User: The target is a DUF3553 domain-containing protein from Alphaproteobacteria: MPQREFSSHFAPGDFVRHPERPEWGLGRIQSAHGARLTATFENAGKQSINAEAISLVRIEPPEAE

The starting antibody Fv, numbered sequentially along each chain, is: VH: QVQLVESGGGVVQPGRSLRLSCAASGFTFSDYDMHWVRQAPGKGLEWVAVIIHGTNKKYSVDSVKGRFTISRDNSKNTLFLQMNSLRAEDTAVYYCAKFSWFPGEDSGLNVWGQGTTVTVSS VL: QSVLTQPPSVSAAPGQKVTISCSGSSSDIENNENSWYQQLPGTAPKLLIYDDDKRPSGIPDRFSGSKSGTSTTLGITGLQTGDEADYYCGTHNLTKARVVFGGGTKLTVL

Structure prediction before any mutation:
């Protein structure tokens, strides 16, 4: 489990933020194929992310209400 | 093969409660966000609530907040809607629906049940 | 704003083409995936178009979707009497985990 899982193991449905694009707001992973991630951000729509260049930050889903 | 079946609808007086169930089969229920959508007689579709896979966080439309609670039991492949303090405007057919965003699947509300009818009248 | 606007009705003769528009805000349309749902009389809705312009398996290619700015369009060519139904546009926001529907359009095939 050691080398690949923590930096590259986003699953579809995971909530994320982009560390260099705080204005993009909350994101959610749609797909992960190797280093290519696709995520939809509330203020930036669907984006393709190179996981080798950008380390998205996984977060808990926001509280409702 | 993929199927959703709602139950628990009926006729009730205003102020009473009902609990709707949705039995799921043919897919890995716990992997999906699950939704309730309702349709008043002669009217359009209204999204009601969602429960998020994995964490069971939930969101709902403002008109039902504090009154309706969505929940799920993944061990029984069942989605629920607890409806308290029912009002005449809650009268509708209630559908459960599976939401997908996975690659290789049709994204959106890609499977719907046939609905269960709730009538709130005095 | 969470309302998507559709014409309340459209009609055309068998064999003809019809389009159904759906307009809304940037936050409802431009940044979200857009979909269309068909509801035949007395039945549950079914997904007709997803991700703006894609068709589920089993949906014939005479159904099409498109998006431009804050508007989406469902196109139906070669109309058949079995296409008489209500059609709903929808948008979904994965991060807020909600779906917004338009008011619906009743299609009549003369």
């Amino acid at each position: 489990m050691p080398q690949r899982e923590f930096s590259s193991h986003f699953a579809p449905g995971d909530f994320v933020r982009h560390p260099e694009r705080p204005e993009w707001g909350l994101g959610r992973i749609q797909s992960a194929h190797g280093a290519r991630l696709t995520a939809t951000f509330e203020n930036a729509g669907k984006q393709s992310i190179n996981a080798e260049a950008i380390s998205l930050v996984r977060i808990e889903p926001p509280e409702a209400e | 093969q993929v199927q959703l079946v709602e139950s628990g609808g009926g006729v009730v007086q205003p102020g009473r409660s009902l609990r709707l169930s949705c039995a799921a089969s043919g897919f890995t229920f716990s992997d999906y966000d699950m939704h309730w959508v309702r349709q008043a007689p002669g009217k359009g579709l209204e999204w009601v609530a969602v429960i998020i896979h994995g964490t069971n966080k939930k969101y709902s439309v403002d008109s039902v907040k504090g009154r309706f609670t969505i929940s799920r039991d993944n061990s029984k492949n069942t989605l629920f809607l607890q409806m308290n303090s029912l009002r005449a405007e809650d009268t509708a057919v209630y559908y459960c629906a599976k939401f997908s965003w996975f690659p290789g699947e049709d994204s959106g509300l890609n499977v719907w049940g046939q609905g269960t009818t709730v009538t709130v009248s005095s | 704003q969470s309302v998507l606007t559709q014409p309340p009705s459209v009609s055309a003769a068998p064999g003809q083409k019809v389009t159904i528009s759906c307009s809304g805000s940037s936050s409802d349309i431009e940044n979200n995936e857009n979909s269309w749902y068909q509801q035949l009389p007395g039945t549950a809705p079914k997904l007709l178009i997803y991700d703006d312009d894609k068709r589920p398996s089993g949906i014939p290619d005479r159904f099409s979707g498109s998006k431009s700015g804050t508007s989406t369009t469902l196109g139906i060519t070669g109309l058949q009497t079995g296409d008489e139904a209500d059609y709903y546009c929808g948008t979904h926001n994965l991060t807020k985990a909600r779906v917004v529907f338009g008011g619906g359009t009743k299609l009549t095939v003369l």

Every structure and binding outcome here is a computational prediction, not an assay result.

The first candidate is heavy Asp33→Leu + heavy Lys57→His. Asp33 forms a salt bridge with target Arg28, while Lys57 rests on target Pro61 and pairs with Glu63. Should these changes go into affinity maturation?

Expert: No; they seem to undermine predicted binding, so the starting design remains the baseline. The variant cannot be placed reliably on the target, leaving its contacts unknown. Giving up charge pairing is a plausible cause, but neither change can be blamed alone.

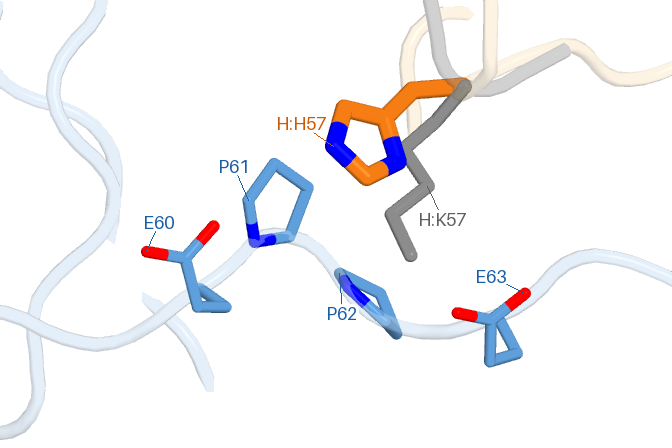
Heavy Lys57→His is overlaid on the earlier pose near target Pro61 and Glu63, with the old side chain gray, the new one orange and target residues blue. Throughout, dashed lines are the polar contacts of just the one model drawn; a bond that most other predictions lack is treated as absent in the text.

User: Light Thr95 lies against target Leu26 and Gly27. What does light Thr95→Val do to the interaction?

Expert: Nothing notable; the modelled interaction holds, and the baseline stays. Valine keeps those contacts and adds target Phe41 and Glu42. The two side chains are similarly shaped, which suggests that threonine's hydroxyl matters little here.

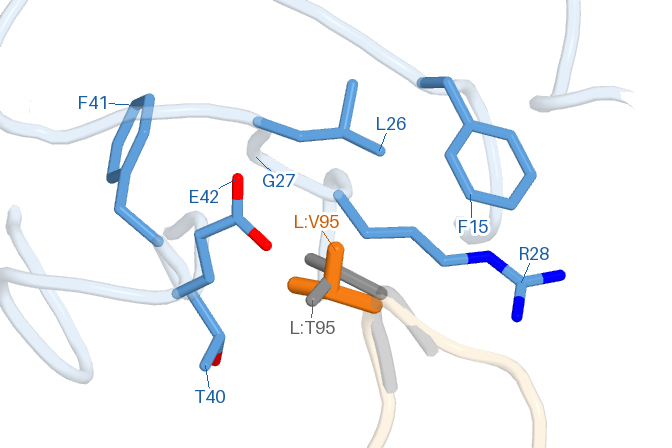
Light Thr95→Val is shown beside target Leu26, Gly27, Phe41 and Glu42.

User: Back to heavy Lys57, which touches target Pro61 and pairs with Glu63. Can heavy Lys57→Tyr be regarded as beneficial?

Expert: No, it is predicted to be inconsequential, so lysine stays. Tyrosine gives up the salt bridge and lies against target Pro61 and Pro62. Aromatic rings pack well on prolines, which may offset the lost charge pair.

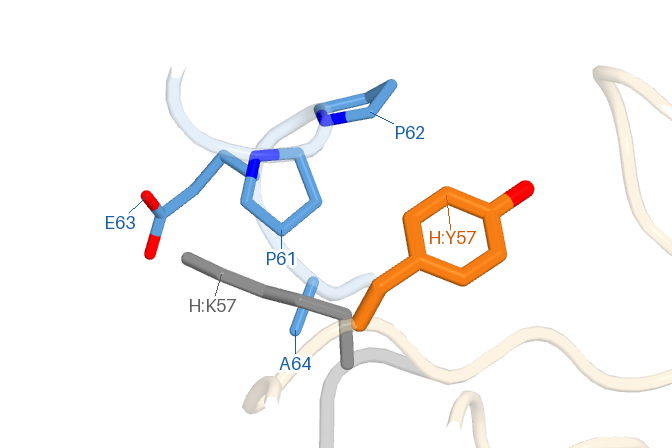
Heavy Lys57→Tyr appears with target Pro61 through Ala64.

User: Next is heavy Ile52→Leu + heavy Trp101→Ile. Ile52, in CDR-H2, only grazes target Phe15 and Arg28; Trp101, in CDR-H3, covers target Pro12, Gly13 and Arg28. Does the pair hurt or help?

Expert: It helps predicted binding greatly and becomes the baseline. Leu52 settles against target Phe15. Ile101 keeps target Pro12 and Arg28, leaves Gly13, and meets Gln30 through both packing and a backbone hydrogen bond. Leucine's different branching may improve the fit, and a smaller residue at 101 may let the loop approach Gln30, but their contributions cannot be separated.

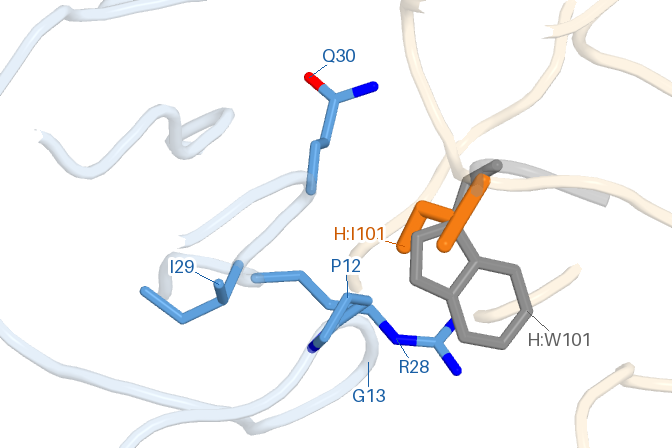
Heavy Trp101→Ile is drawn among target Pro12, Gly13, Arg28 and Gln30.

User: Consider light Asn31→Leu + light Thr95→Val. Asn31 hydrogen-bonds to the backbone of target Glu42 and touches Asn43 and Gly45; Thr95 sits on target Leu26 and Gly27. Is it correct that this candidate outperforms the baseline?

Expert: No; computed binding is on par, and neither change is kept. Leu31 retains the packing without the hydrogen bond, while Val95 adds contact with target Glu42. That bond may be dispensable, unless the changes offset each other.

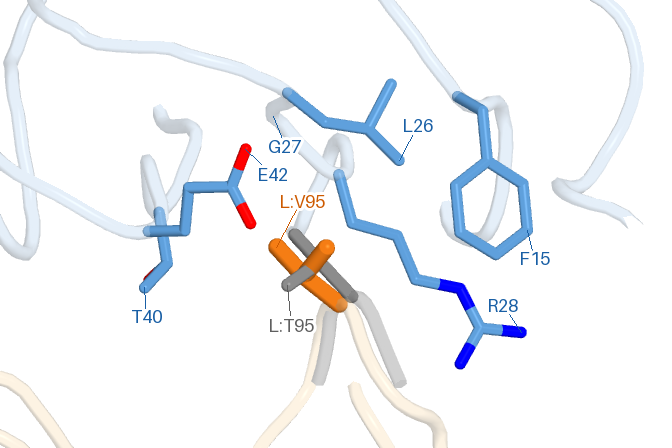
Light Thr95→Val is seen with target Leu26, Gly27 and Glu42.

User: Heavy Asp33 still has its salt bridge to target Arg28. How does heavy Asp33→Gln stack up against the baseline?

Expert: Behind it in predicted binding, so aspartate stays. Glutamine hydrogen-bonds to Arg28, and heavy Ile101 loses its packing against target Gln30. A neutral amide probably cannot replace a negative charge beside arginine, which also fits the earlier setback involving leucine here.

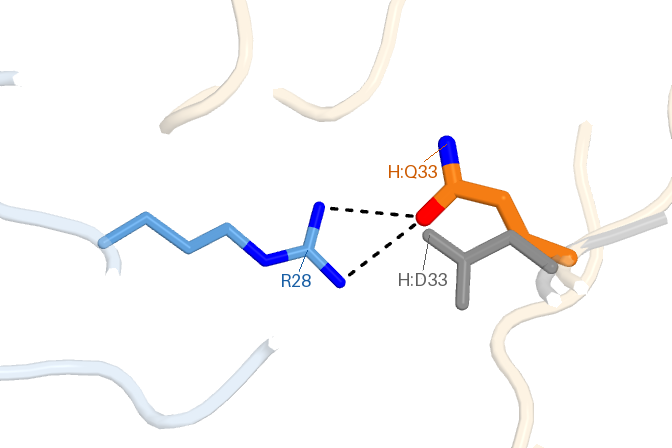
Heavy Asp33→Gln is shown with target Arg28.

User: Light Leu94, in CDR-L3, nestles against target Arg28, Gln30 and Thr40, with a backbone hydrogen bond to Arg28. Should light Leu94→Asn go into affinity maturation?

Expert: No; it is expected to undermine binding severely. Asparagine keeps the backbone bond but none of the packing. Target Gln30 also loses its packing with heavy Ile101 and its hydrogen bond with light Glu33. Heavy Leu52 now reaches target Arg28, and light Asn93 bonds to the backbone of target Phe41, without making up the loss. Leucine's nonpolar bulk seems to hold this patch together.

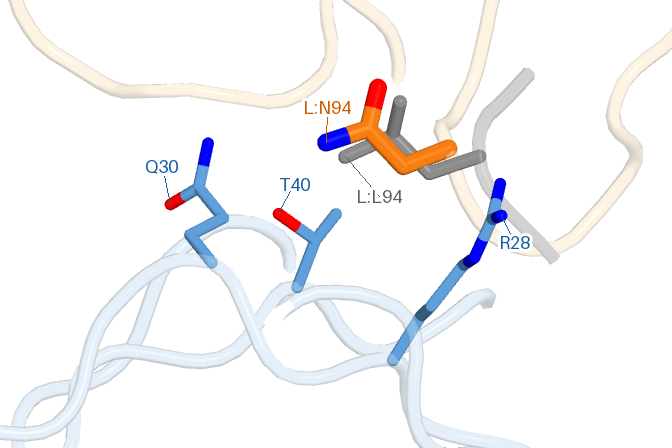
Light Leu94→Asn appears beside target Arg28, Gln30 and Thr40.

User: Take heavy Lys57→Arg + light Leu94→Trp. Lys57 touches target Pro61 and Glu63, pairing with the latter, and Leu94 holds target Arg28, Gln30 and Thr40. What happens to the interaction?

Expert: It loosens sharply in the prediction, and the baseline stands. Arg57 touches target Pro61 and Ala64 but makes no salt bridge. Trp94 keeps Gln30 and Thr40 but loses Arg28, backbone bond included. Light Thr95 gains target Glu42, while heavy Thr55, Tyr59 and Ile101 lose contacts with target Pro61, Pro62 and Arg28, respectively. The bulky tryptophan may displace the antibody, though arginine could share the blame.

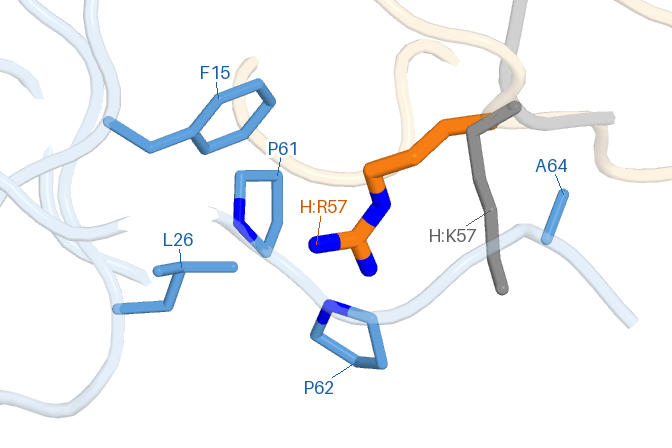
Heavy Lys57→Arg is shown near target Pro61, Pro62 and Ala64, with the old binder overlaid on the new pose.

User: Light Glu33, in CDR-L1, hydrogen-bonds to target Gln30 and forms a salt bridge with Lys46. Can light Glu33→Thr be regarded as beneficial?

Expert: No, it is detrimental to modelled binding and is dropped. Threonine only brushes Gln30. It lacks the charge to pair with Lys46 and is probably too short to keep the hydrogen bond.

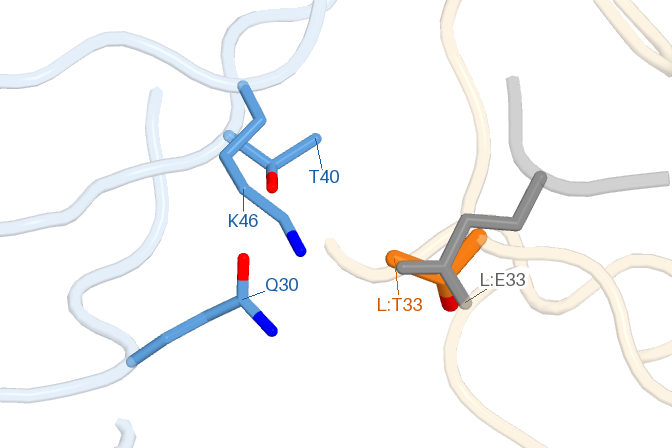
Light Glu33→Thr is drawn with target Gln30, Thr40 and Lys46.

User: Heavy Phe102, in CDR-H3, leans on target Pro12. Does heavy Phe102→Asn hurt or help?

Expert: It helps predicted binding and joins the baseline. Asparagine merely skims target Gln30 and Ser31, while heavy Pro103 loses its packing against target Ser31, as does light Leu94 against target Arg28. These contacts do not explain the gain; a smaller polar residue may simply suit the loop.

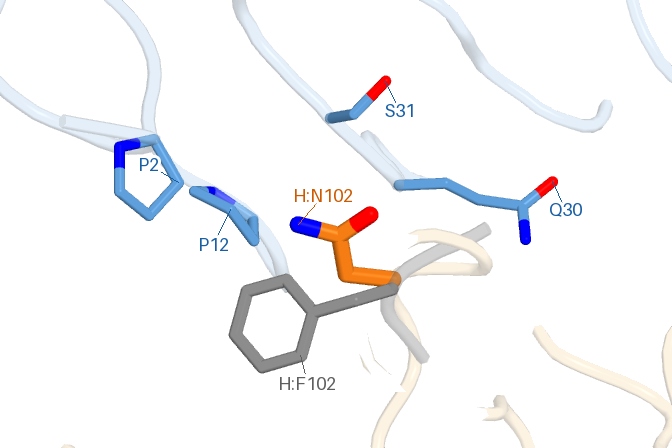
Heavy Phe102→Asn appears near target Pro12, Gln30 and Ser31.

User: Light His92, in CDR-L3, makes no consistent contact with the target. Is it correct that light His92→Asn outperforms the baseline?

Expert: Yes; it outperforms it in computed binding and is carried forward. Asn92 has no lasting target contact either. Elsewhere, packing appears between heavy Lys57 and target Glu63, heavy Tyr59 and target Pro62, and light Glu33 and target Lys46, while light Leu94 leaves target Thr40. The effect looks indirect, perhaps working through the loop's shape.

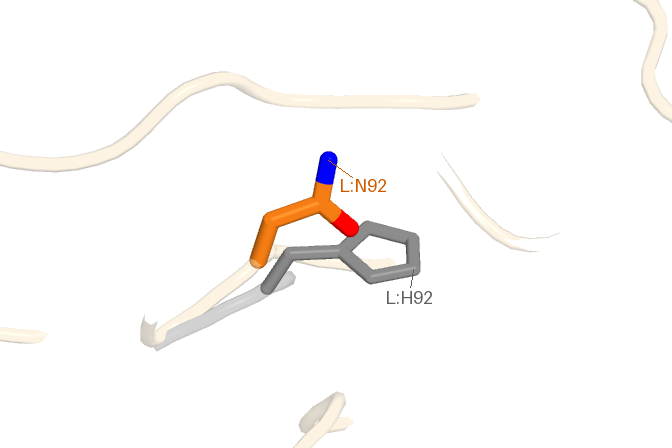
Light His92→Asn is shown with no target residue close enough to draw.

User: On this baseline, light Thr95 still rests on target Leu26 and Gly27. How does light Thr95→Val stack up now?

Expert: Roughly level in predicted binding, so threonine remains. Valine keeps both contacts and again adds target Glu42, which apparently contributes little.

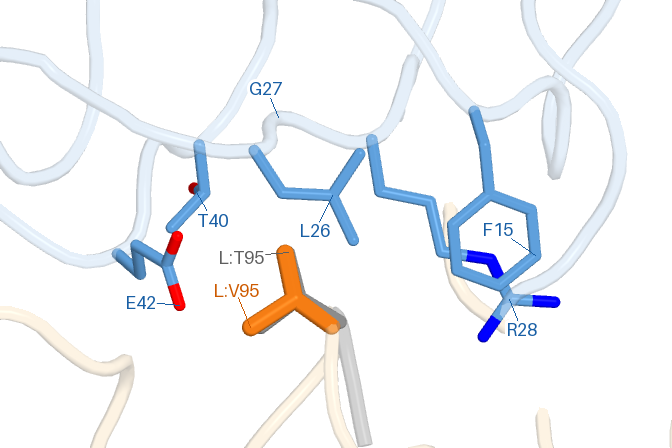
Light Thr95→Val is pictured alongside target Leu26, Gly27 and Glu42.

User: Light Glu33 now lies along target Lys46 as well as pairing with it and bonding to Gln30. Should light Glu33→Leu go into affinity maturation?

Expert: No; it seems to undermine modelled binding. Leucine touches target Gln30 and Thr40 but makes neither polar link. Light Asp51 trades its own salt bridge with Lys46 for a hydrogen bond to Gln30, and some packing shifts elsewhere. Together with the threonine result, this suggests the position needs a negative charge that can reach Lys46.

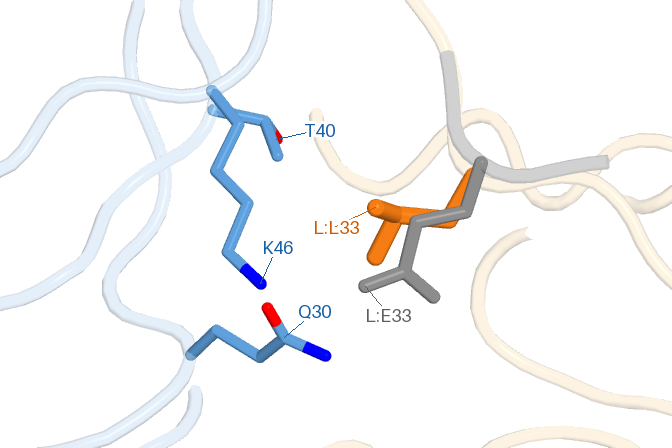
Light Glu33→Leu is seen beside target Gln30, Thr40 and Lys46.

User: Consider heavy Ile101→Ser + heavy Asn102→Leu. Ile101 contacts target Pro12, Arg28 and Gln30, with a backbone bond to Gln30; Asn102 skims target Gln30 and Ser31. What does the pair do to the interaction?

Expert: It is predicted to loosen it, so neither change is kept. Ser101 retains only the backbone bond. Leu102 touches target Pro12, as phenylalanine did, and heavy Pro103 regains target Ser31. Heavy Leu52 leaves target Pro61, and target Lys46 loses its packing with light Glu33 and its bridge with light Asp51. Lost bulk at 101, renewed hydrophobicity at 102, or both could be responsible.

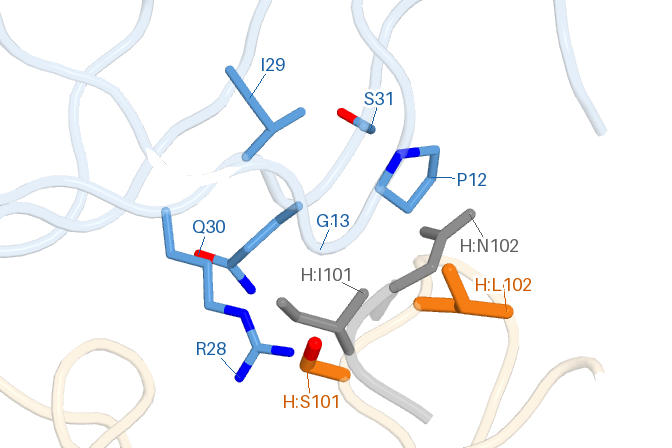
Heavy Ile101→Ser + heavy Asn102→Leu is drawn with target Pro12, Arg28, Gln30 and Ser31.

User: Take heavy Ile101→Ala + light Leu94→Met. Both old residues touch target Arg28 and Gln30, and Ile101 also reaches target Pro12. Can this be regarded as beneficial?

Expert: No, it is strongly detrimental to predicted binding, and the baseline stays. Ala101 scarcely reaches Gln30. Met94 keeps its backbone bond and packing with Arg28 but exchanges Gln30 for target Thr40. Among other shifts, light Glu33 loses its hydrogen bond to Gln30. Thinner contact around Gln30 is a likely cause, though neither change is isolated.

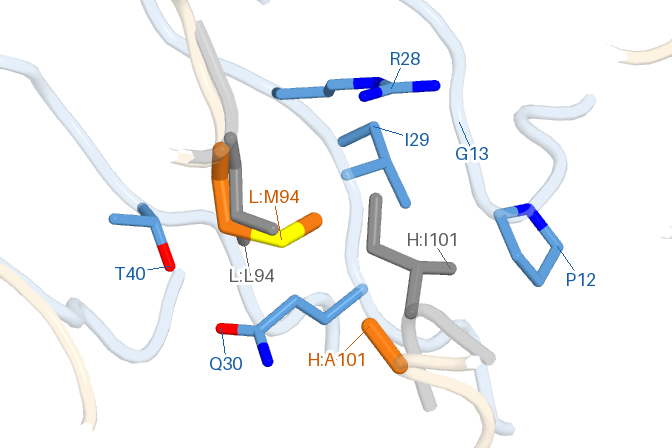
Heavy Ile101→Ala + light Leu94→Met appears among target Pro12, Arg28, Gln30 and Thr40.

User: Which design is best overall?

Expert: The one carrying heavy Ile52→Leu + heavy Trp101→Ile + heavy Phe102→Asn + light His92→Asn. It is predicted to bind far better than the start, with a confidently modelled interface: VH: QVQLVESGGGVVQPGRSLRLSCAASGFTFSDYDMHWVRQAPGKGLEWVAVILHGTNKKYSVDSVKGRFTISRDNSKNTLFLQMNSLRAEDTAVYYCAKFSINPGEDSGLNVWGQGTTVTVSS VL: QSVLTQPPSVSAAPGQKVTISCSGSSSDIENNENSWYQQLPGTAPKLLIYDDDKRPSGIPDRFSGSKSGTSTTLGITGLQTGDEADYYCGTNNLTKARVVFGGGTKLTVL

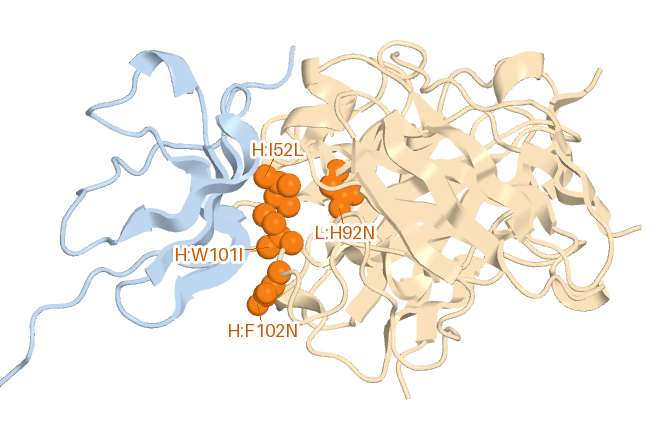
The whole final complex shows the target in pale blue, the binder in pale orange and side chains that differ from the start as orange spheres.

User: What does this target want from a binder?

Expert: The predictions favor acidic partners for its basic residues: heavy Asp33 for target Arg28, and light Glu33 and Asp51 for target Lys46. They also favor medium-sized, branched nonpolar side chains, with light Leu94 and heavy Ile101 around target Arg28 and Gln30, and heavy Leu52 against target Phe15 and Pro61. Asparagine is preferred at heavy 102 and light 92, despite little or no direct contact.

Heavy Thr55, Lys57 and Tyr59 line the target's Pro61 to Ala64 stretch, and tyrosine is tolerated at heavy 57. Light 95 accepts threonine or valine, so extra contacts alone do not promise better predicted binding.

The predictions argue against removing the charge at position 33 of either chain or putting asparagine at light 94. Less certainly, since the evidence comes from paired changes, they also disfavor tryptophan or methionine at light 94 and a very small side chain at heavy 101.